# Mutations at the interface of a minibinder with a bacterial plasmid stabilization protein

The starting design is a 63-residue minibinder that lays two helices and an N-terminal loop against its target, a bacterial plasmid stabilization protein. All structures and binding effects described here are computed predictions, not experimental measurements.

Target sequence: MRLAWQSQAKVEFVEALKYYRDQAGLDIARDFNQATMQAAQRLLDYPEMGAQTGHGARRFVLHDYPYTLVYRVMPETIIIVAVAHHSRRPGYWAGRR

Starting design: MPPALMSKKQRKERRIQLAKNKVSALSDVLEEWIKSGASDDDIAFLALIVKDQKAHVERLKAQ

Backbone model:
Amino acid sequence: MRLAWQSQAKVEFVEALKYYRDQAGLDIARDFNQATMQAAQRLLDYPEMGAQTGHGARRFVLHDYPYTLVYRVMPETIIIVAVAHHSRRPGYWAGRR
Amino acid sequence: MPPALMSKKQRKERRIQLAKNKVSALSDVLEEWIKSGASDDDIAFLALIVKDQKAHVERLKAQ
């Protein structure tokens, strides 16, 4: 089982890192990076632990941050389709493949 | 695959591959920021995060 990032999800992840650097400093940005890595590890361990959220996707809420990993489970791959801030319109990522 | 069904070697390799995957994802965005003319401060920041992630990969390999 491998992990892949949809291109827009990569952008969202890095923009979140920049947001935390700007608002809270480098240590919080590093912690956000670590939190995302730990979440991704759990999804590789238990691909179906996230709640179903339509469009063939599941969601996994980060413990300490107002962000959700939206992902799809393929036979050998978990694809992260969004790193979604909770203020975004539900399902805005639905057209991503 | 649940961790209980994996060998110690398999779990270590999964952690290394996940960390390498993160290096690649971060590096892709860094390249795009450079091409699009992001500020020097933004580039230095993302380069630092990439460097941190690469160091993490090396620590995992040494375990």
């Amino acid at each position: 089982m491998r992990l892949a990032w949809q291109s827009q999800a990569k952008v969202e992840f890095v923009e979140a890192l920049k947001y935390y650097r700007d608002q809270a400093g480098l240590d919080i940005a590093r912690d956000f990076n670590q939190a995302t890595m730990q979440a991704a590890q759990r999804l590789l361990d238990y691909p179906e632990m996230g709640a179903q959220t339509g469009h063939g996707a599941r969601r996994f809420v980060l413990h300490d941050y107002p962000y959700t990993l939206v992902y799809r489970v393929m036979p050998e791959t978990i694809i992260i389709v969004a790193v979604a801030h909770h203020s975004r319109r539900p399902g805005y990522w639905a057209g991503r493949r | 695959m649940p961790p209980a069904l994996m060998s110690k070697k398999q779990r270590k390799e999964r952690r290394i591959q996940l960390a390498k995957n993160k290096v690649s994802a971060l590096s892709d965005v860094l390249e795009e920021w450079i091409k699009s003319g992001a500020s020097d401060d933004d580039i230095a920041f993302l380069a630092l995060i990439v460097k941190d992630q690469k160091a993490h990969v090396e620590r995992l390999k040494a375990q």

The binder's loop rests on target Leu44, Asp45 and Tyr46. Its first helix crosses a largely hydrophobic surface formed by strand residues Leu3 and Trp5 and helical residues Phe13, Val14 and Met37 of the target. Its second helix sets Phe45 against target Leu17 and Leu26, and makes salt bridges to target Lys18, Arg21 and Arg30.

## 1. Aspartate 52 to tryptophan

Changing binder aspartate 52 to tryptophan is predicted to be strongly deleterious. Asp52, in the second helix, forms a salt bridge with target Arg30, whereas the indole lies against target Leu26 and Arg30. The added packing apparently cannot replace the charge pair, and the starting design is kept.

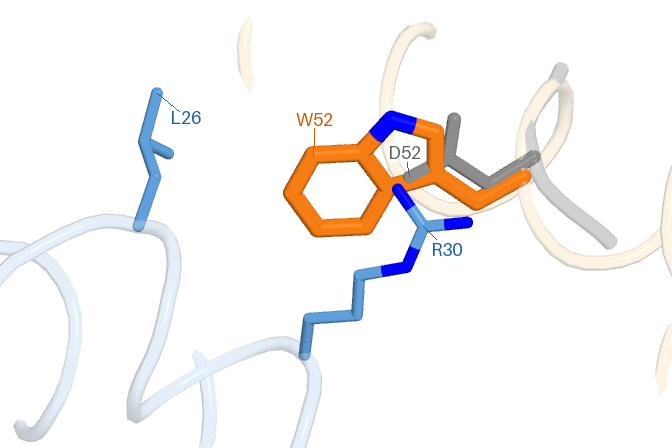
Aspartate 52 to tryptophan, with the old side chain in gray, the new one in orange, and target Leu26 and Arg30 in blue. Here and below, any dashes link polar atoms that lie close in one sampled model; the discussion ignores those that don't recur across predictions.

## 2. Aspartate 42 to tryptophan

The predicted effect of mutating aspartate 42 to tryptophan is strongly negative. From the second helix, Asp42 pairs with target Lys18 and Arg21. The mutant cannot be placed reliably, so its contacts are unknown, but a bulky, uncharged ring plausibly suits this basic patch poorly. Asp42 stays.

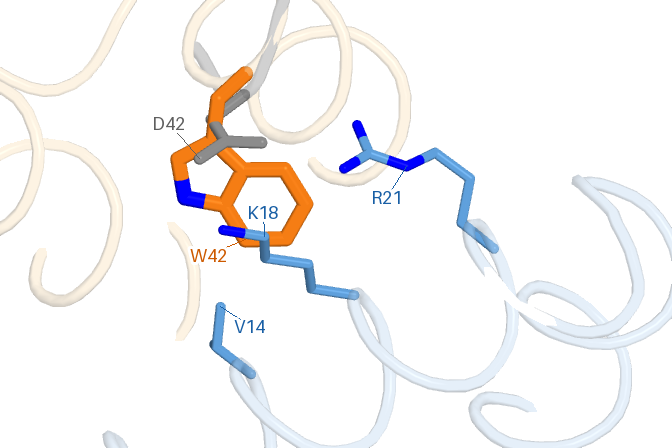
Aspartate 42 to tryptophan, laid onto the earlier design's pose, with target Val14, Lys18 and Arg21.

## 3. Leucine 18 to valine

Mutating leucine 18 to valine, in the first helix, is predicted to be beneficial. Leucine touches target Leu3, Met37, Ala40, Gln41 and Leu44, while valine reaches only Gln41. Elsewhere, binder Gln17 gains a hydrogen bond to the backbone of target Met1, and binder His56 replaces Lys22 against target Met37. The smaller side chain may let its neighbors settle more favorably. This mutant becomes the best design so far.

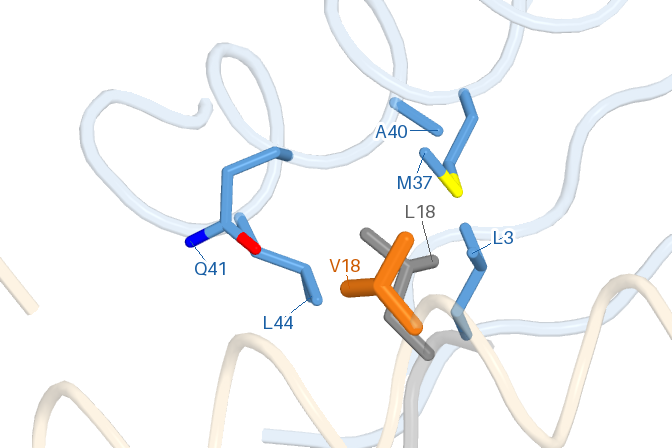
Leucine 18 to valine, with target Leu3, Met37, Ala40, Gln41 and Leu44.

## 4. Glutamine 17 to histidine and aspartate 52 to glutamate

Together, glutamine 17 to histidine and aspartate 52 to glutamate have a positive predicted effect. In the first helix, His17 trades the hydrogen bond to target Met1 for one to the backbone of Leu3, and lies against target Arg2. Glu52 preserves the salt bridge with target Arg30. Closer engagement of the strand may explain the gain, although this mutant does not separate the mutations. Both are carried forward.

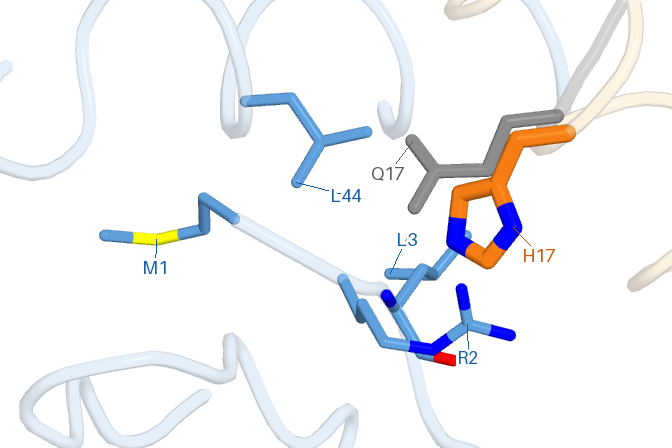
Glutamine 17 to histidine, with target Met1, Arg2, Leu3 and Leu44.

## 5. Leucine 48 to arginine and glutamate 52 to alanine

Combining leucine 48 to arginine with glutamate 52 to alanine is predicted to be strongly deleterious. Beforehand, these second-helix residues contact target Leu26 and Arg30, respectively; afterward, the binder's placement is uncertain. Removing an acid and adding a positive charge near Arg30 could be repulsive, but neither mutation can be blamed alone. Both are discarded.

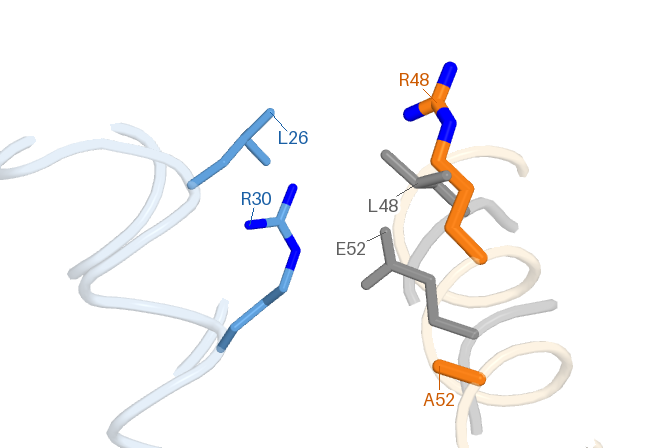
Leucine 48 to arginine and glutamate 52 to alanine, with target Leu26 and Arg30.

## 6. Asparagine 21 to leucine

For asparagine 21 to leucine, the predicted effect is negative. Asn21, in the first helix, hydrogen bonds to target Trp5 and the backbone of Leu3. Leucine touches target Leu3, Ala4 and Trp5 but cannot make these bonds, and binder Ala25 loses contact with Trp5. The strand seems to need a polar partner here, and Asn21 is retained.

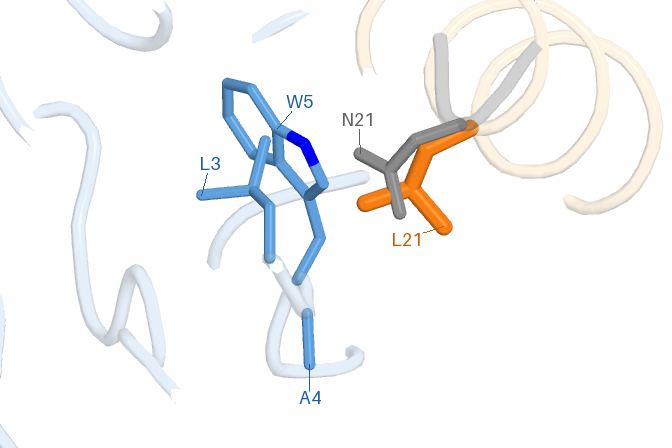
Asparagine 21 to leucine, with target Leu3, Ala4 and Trp5.

## 7. Proline 3 to serine and arginine 14 to tyrosine

The mutant carrying proline 3 to serine and arginine 14 to tyrosine has a negative predicted effect. In the first helix, Tyr14 still touches target Leu44 but gives up arginine's hydrogen bond to that backbone, its salt bridge with Asp45 and its contact with Gln41. In the loop, Ser3 bonds to the backbone of target Asp45 but leaves Tyr46.

Binder Met1, Pro2 and Val18 also lose contacts, which a new backbone hydrogen bond from binder Arg15 to target Gln41 apparently fails to offset. Each mutation's share is unresolved, and neither is kept.

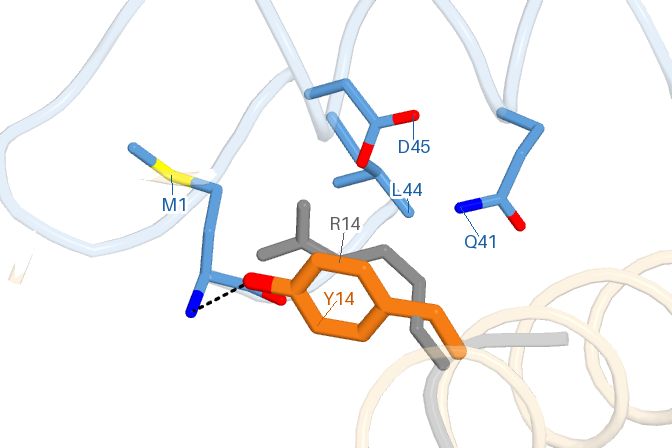
Arginine 14 to tyrosine, with target Met1, Gln41, Leu44 and Asp45.

## 8. Aspartate 28 to tyrosine

Changing aspartate 28 to tyrosine is predicted to be neutral. This first-helix position exchanges a salt bridge with target Lys10 for packing against Ser7 and Lys10, and binder Val29 picks up target Val11. The gains and the loss may roughly cancel. The best design so far keeps Asp28.

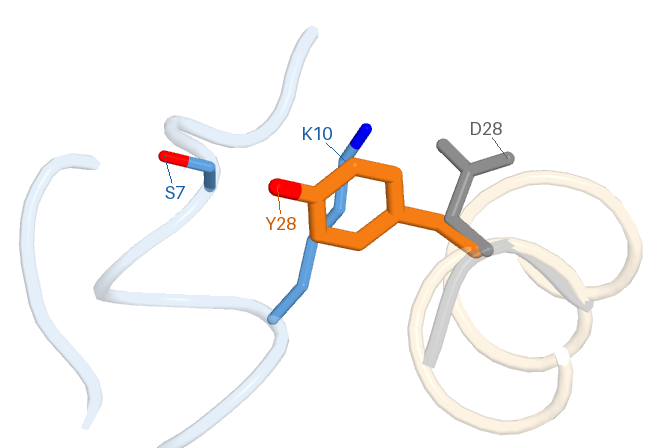
Aspartate 28 to tyrosine, with target Ser7 and Lys10.

## 9. Lysine 22 to phenylalanine

Mutating lysine 22 to phenylalanine has a positive predicted effect. From the first helix, lysine lies across target Trp5 and Phe13 and hydrogen bonds to Asn33 and Thr36. Phenylalanine gives up those bonds and nestles among target Leu3, Trp5, Phe13, Thr36, Met37 and Ala40. An aromatic ring probably fills this mostly nonpolar pocket better and avoids the cost of burying a charge. The mutant is now the best design so far.

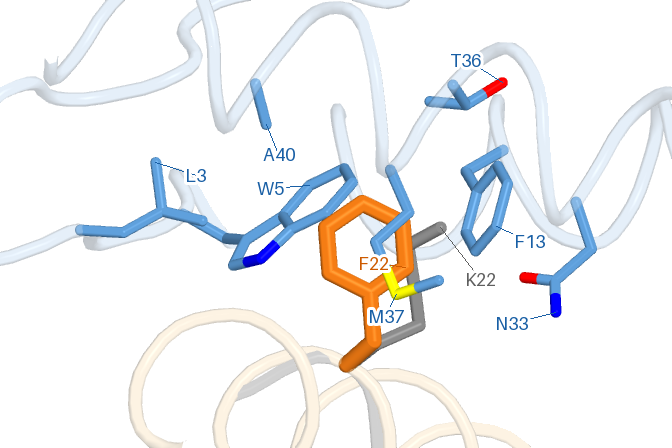
Lysine 22 to phenylalanine, with target Leu3, Trp5, Phe13, Asn33, Thr36, Met37 and Ala40.

## 10. Tryptophan 33 to aspartate

Tryptophan 33 to aspartate leaves predicted binding about the same. The indole, late in the first helix, rests on target Val14 and Lys18, whereas aspartate forms a salt bridge with Lys18. Lysine offers both a hydrocarbon stem and a charged tip, which may explain why either partner serves. Trp33 remains.

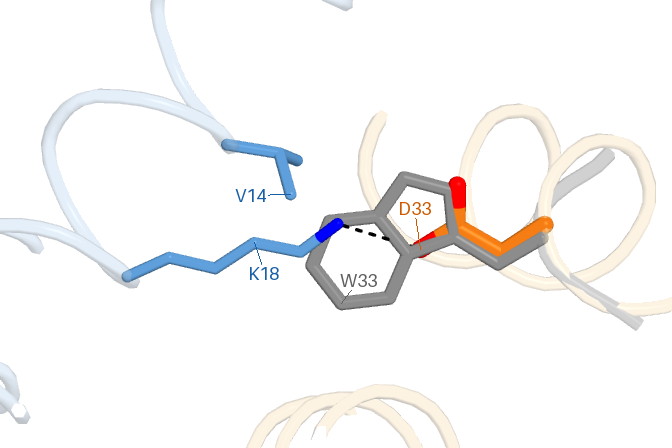
Tryptophan 33 to aspartate, with target Val14 and Lys18.

## 11. Proline 3 to alanine and histidine 56 to leucine

Proline 3 to alanine and histidine 56 to leucine are jointly predicted to be neutral. Ala3 touches target Asp45 but not Tyr46, and binder Met1 and Pro2 lose their hold on target Leu44 and Tyr46. In the second helix, Leu56 meets target Met37 as histidine does. Binder Asp42 also comes near the like-charged target Asp22. These contacts do not explain the lack of a penalty, and the pair is not adopted.

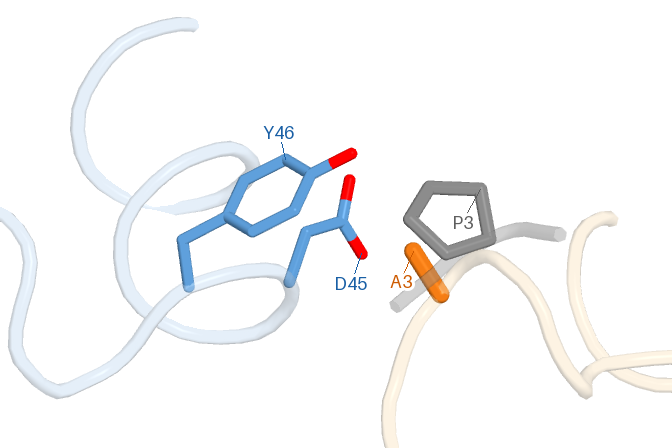
Proline 3 to alanine, with target Asp45 and Tyr46.

## 12. Alanine 25 to valine

The predicted effect of alanine 25 to valine is negligible. Valine keeps this first-helix position against target Trp5 and Lys10 and also reaches Phe13. There seems to be room for a larger side chain but little reward for it, and Ala25 stays.

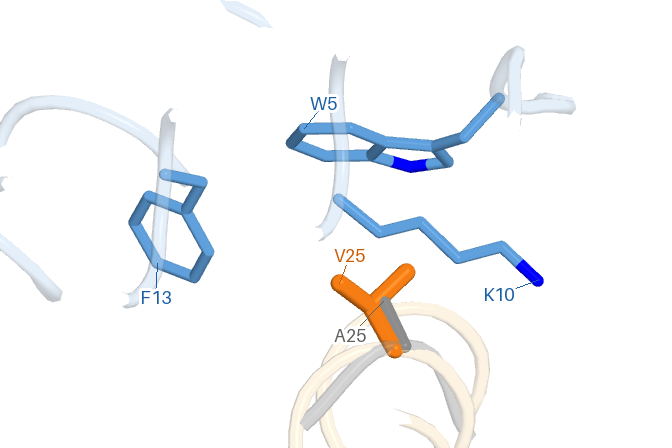
Alanine 25 to valine, with target Trp5, Lys10 and Phe13.

## 13. Glutamate 52 to aspartate

Returning glutamate 52 to aspartate is predicted to be neutral. Either acid pairs with target Arg30, so charge appears to matter more than length. This suggests that His17 supplies the gain in mutant 4, although the comparison here is made with Phe22 present. Glu52 is kept.

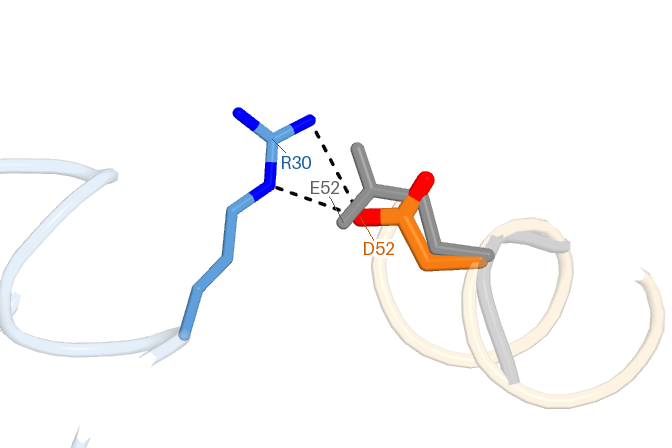
Glutamate 52 to aspartate, with target Arg30.

## 14. Alanine 25 to glutamate

With alanine 25 changed to glutamate, predicted binding is essentially unaltered. Glutamate maintains contact with target Trp5 and Lys10 and adds a salt bridge to the latter. That lysine already pairs with binder Asp28, which may limit the value of another acid. The mutation is not carried forward.

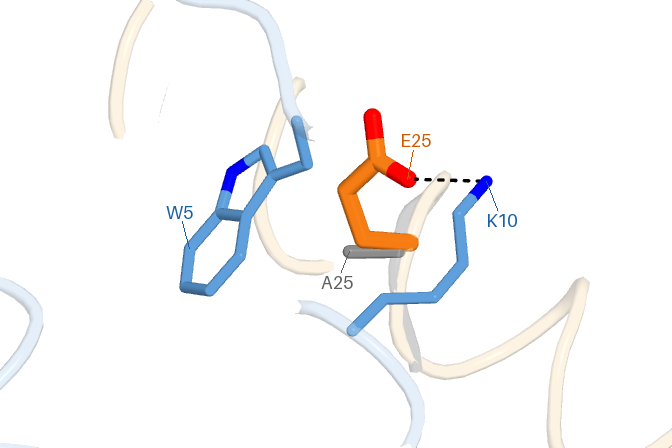
Alanine 25 to glutamate, with target Trp5 and Lys10.

## 15. Proline 3 to isoleucine

A neutral effect is predicted for proline 3 to isoleucine. Like proline, isoleucine lies on target Asp45 and Tyr46, but binder Met1 loses its backbone hydrogen bond to target Leu44, and Pro2 leaves Tyr46. As in mutant 11, these terminal contacts appear dispensable. Pro3 remains.

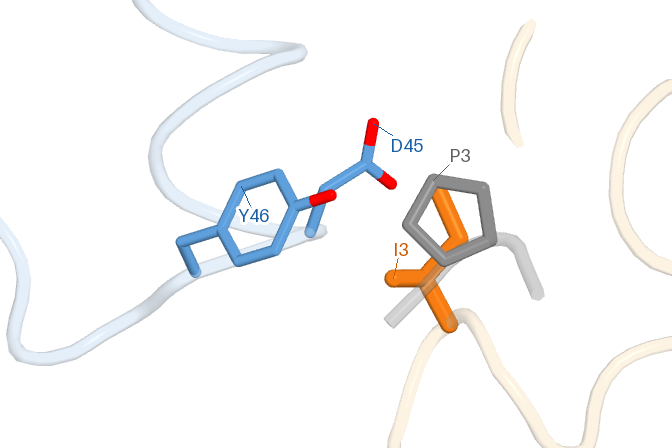
Proline 3 to isoleucine, with target Asp45 and Tyr46.

## 16. Leucine 48 to valine

Shortening leucine 48 to valine is predicted to be neutral. Valine no longer reaches target Leu26 and only grazes Arg30. The lost contact probably contributes little, perhaps because binder Phe45 also covers Leu26. The best design so far is unchanged.

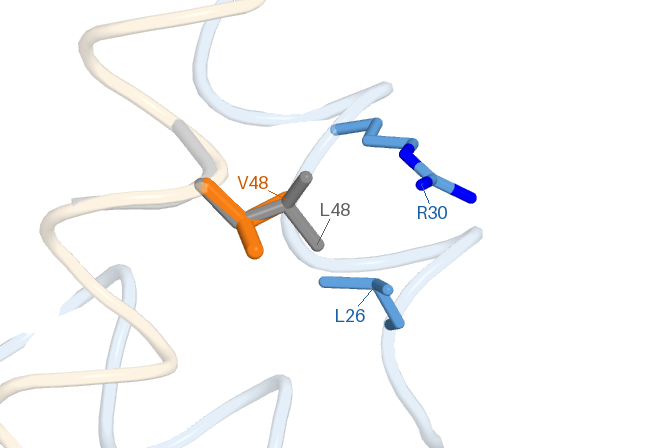
Leucine 48 to valine, with target Leu26 and Arg30.

## 17. Leucine 48 to isoleucine

Leucine 48 to isoleucine has no appreciable predicted effect. Isoleucine also loses target Leu26 and makes only marginal contact with Arg30. Loss of this packing alone is therefore unlikely to explain mutant 5, where altered charge is the more plausible cause. Leu48 is retained.

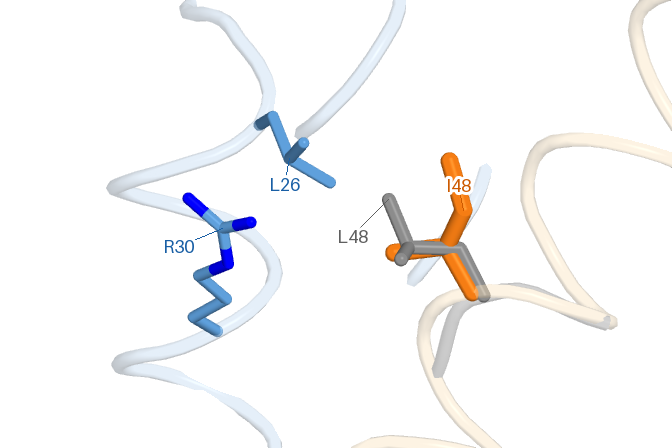
Leucine 48 to isoleucine, with target Leu26 and Arg30.

## 18. Phenylalanine 22 to methionine and valine 29 to alanine

Pairing phenylalanine 22 to methionine with valine 29 to alanine is predicted to be neutral. Met22 retains target Trp5, Phe13, Thr36 and Met37 but misses Leu3 and Ala40. Farther along the first helix, Ala29 keeps target Val14 and loses Lys10. A flexible hydrophobic side chain may fill the pocket adequately, although methionine is not tested alone. Neither mutation is adopted.

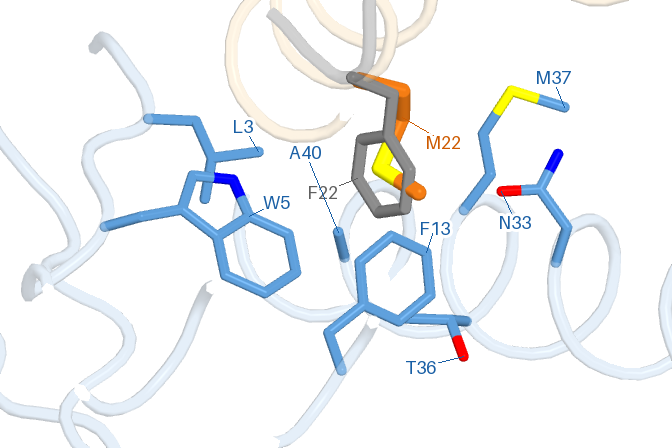
Phenylalanine 22 to methionine, with target Leu3, Trp5, Phe13, Asn33, Thr36, Met37 and Ala40.

## 19. Aspartate 42 to glutamate

Lengthening aspartate 42 to glutamate makes little predicted difference. Glutamate holds the salt bridge with target Lys18, while binder Asp41 takes over the one with target Arg21. Both basic residues thus keep an acidic partner, which may explain the contrast with tryptophan at this position. Asp42 stays.

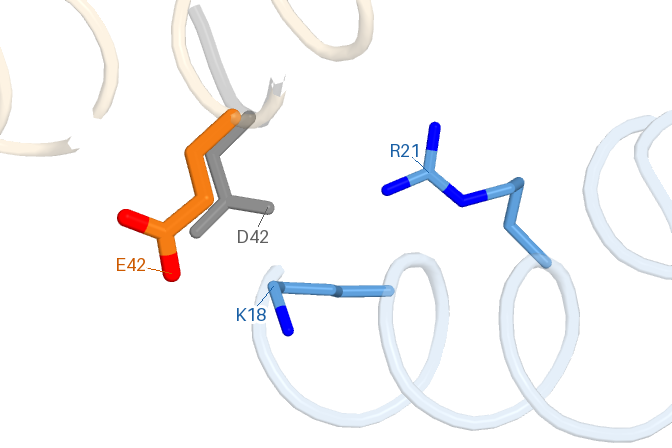
Aspartate 42 to glutamate, with target Lys18 and Arg21.

## The final design and what the target favors

The best design overall is mutant 9, which carries glutamine 17 to histidine, leucine 18 to valine, lysine 22 to phenylalanine and aspartate 52 to glutamate. It is predicted to be far better than the starting design, and its interface is modelled with confidence.

Final design: MPPALMSKKQRKERRIHVAKNFVSALSDVLEEWIKSGASDDDIAFLALIVKEQKAHVERLKAQ

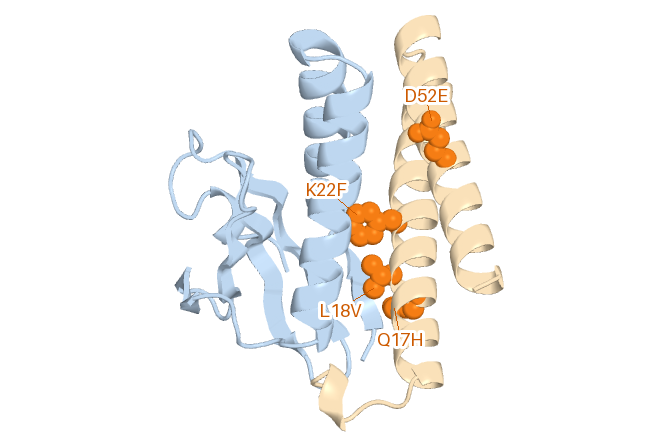
The final complex, with the target in pale blue, the binder in pale orange, and side chains that differ from the start as orange spheres.

At the center of the interface, the predictions favor a large hydrophobic side chain at binder position 22, in the pocket around target Trp5, Phe13 and Met37. Phenylalanine is preferred to lysine, and methionine may also serve. Nearby, valine is preferred to leucine at position 18 despite touching less of the target. Along the target's strand, the predictions favor side chains that hydrogen bond to the Leu3 backbone, namely Asn21 and probably His17.

On the second helix, they favor acids at position 42, facing target Lys18 and Arg21, and at position 52, facing target Arg30; aspartate or glutamate suits either site. Binder Arg14 may also matter, although it is never mutated alone, and Phe45 packs broadly but is untested. Positions 3, 25, 28, 33 and 48 each accept some substitution without predicted gain. The changes to avoid are replacing either acid with a bulky aromatic residue, trading the hydrogen bonds of Asn21 for hydrophobic contact and, less certainly, removing Arg14 or making the surface opposite target Arg30 more positive.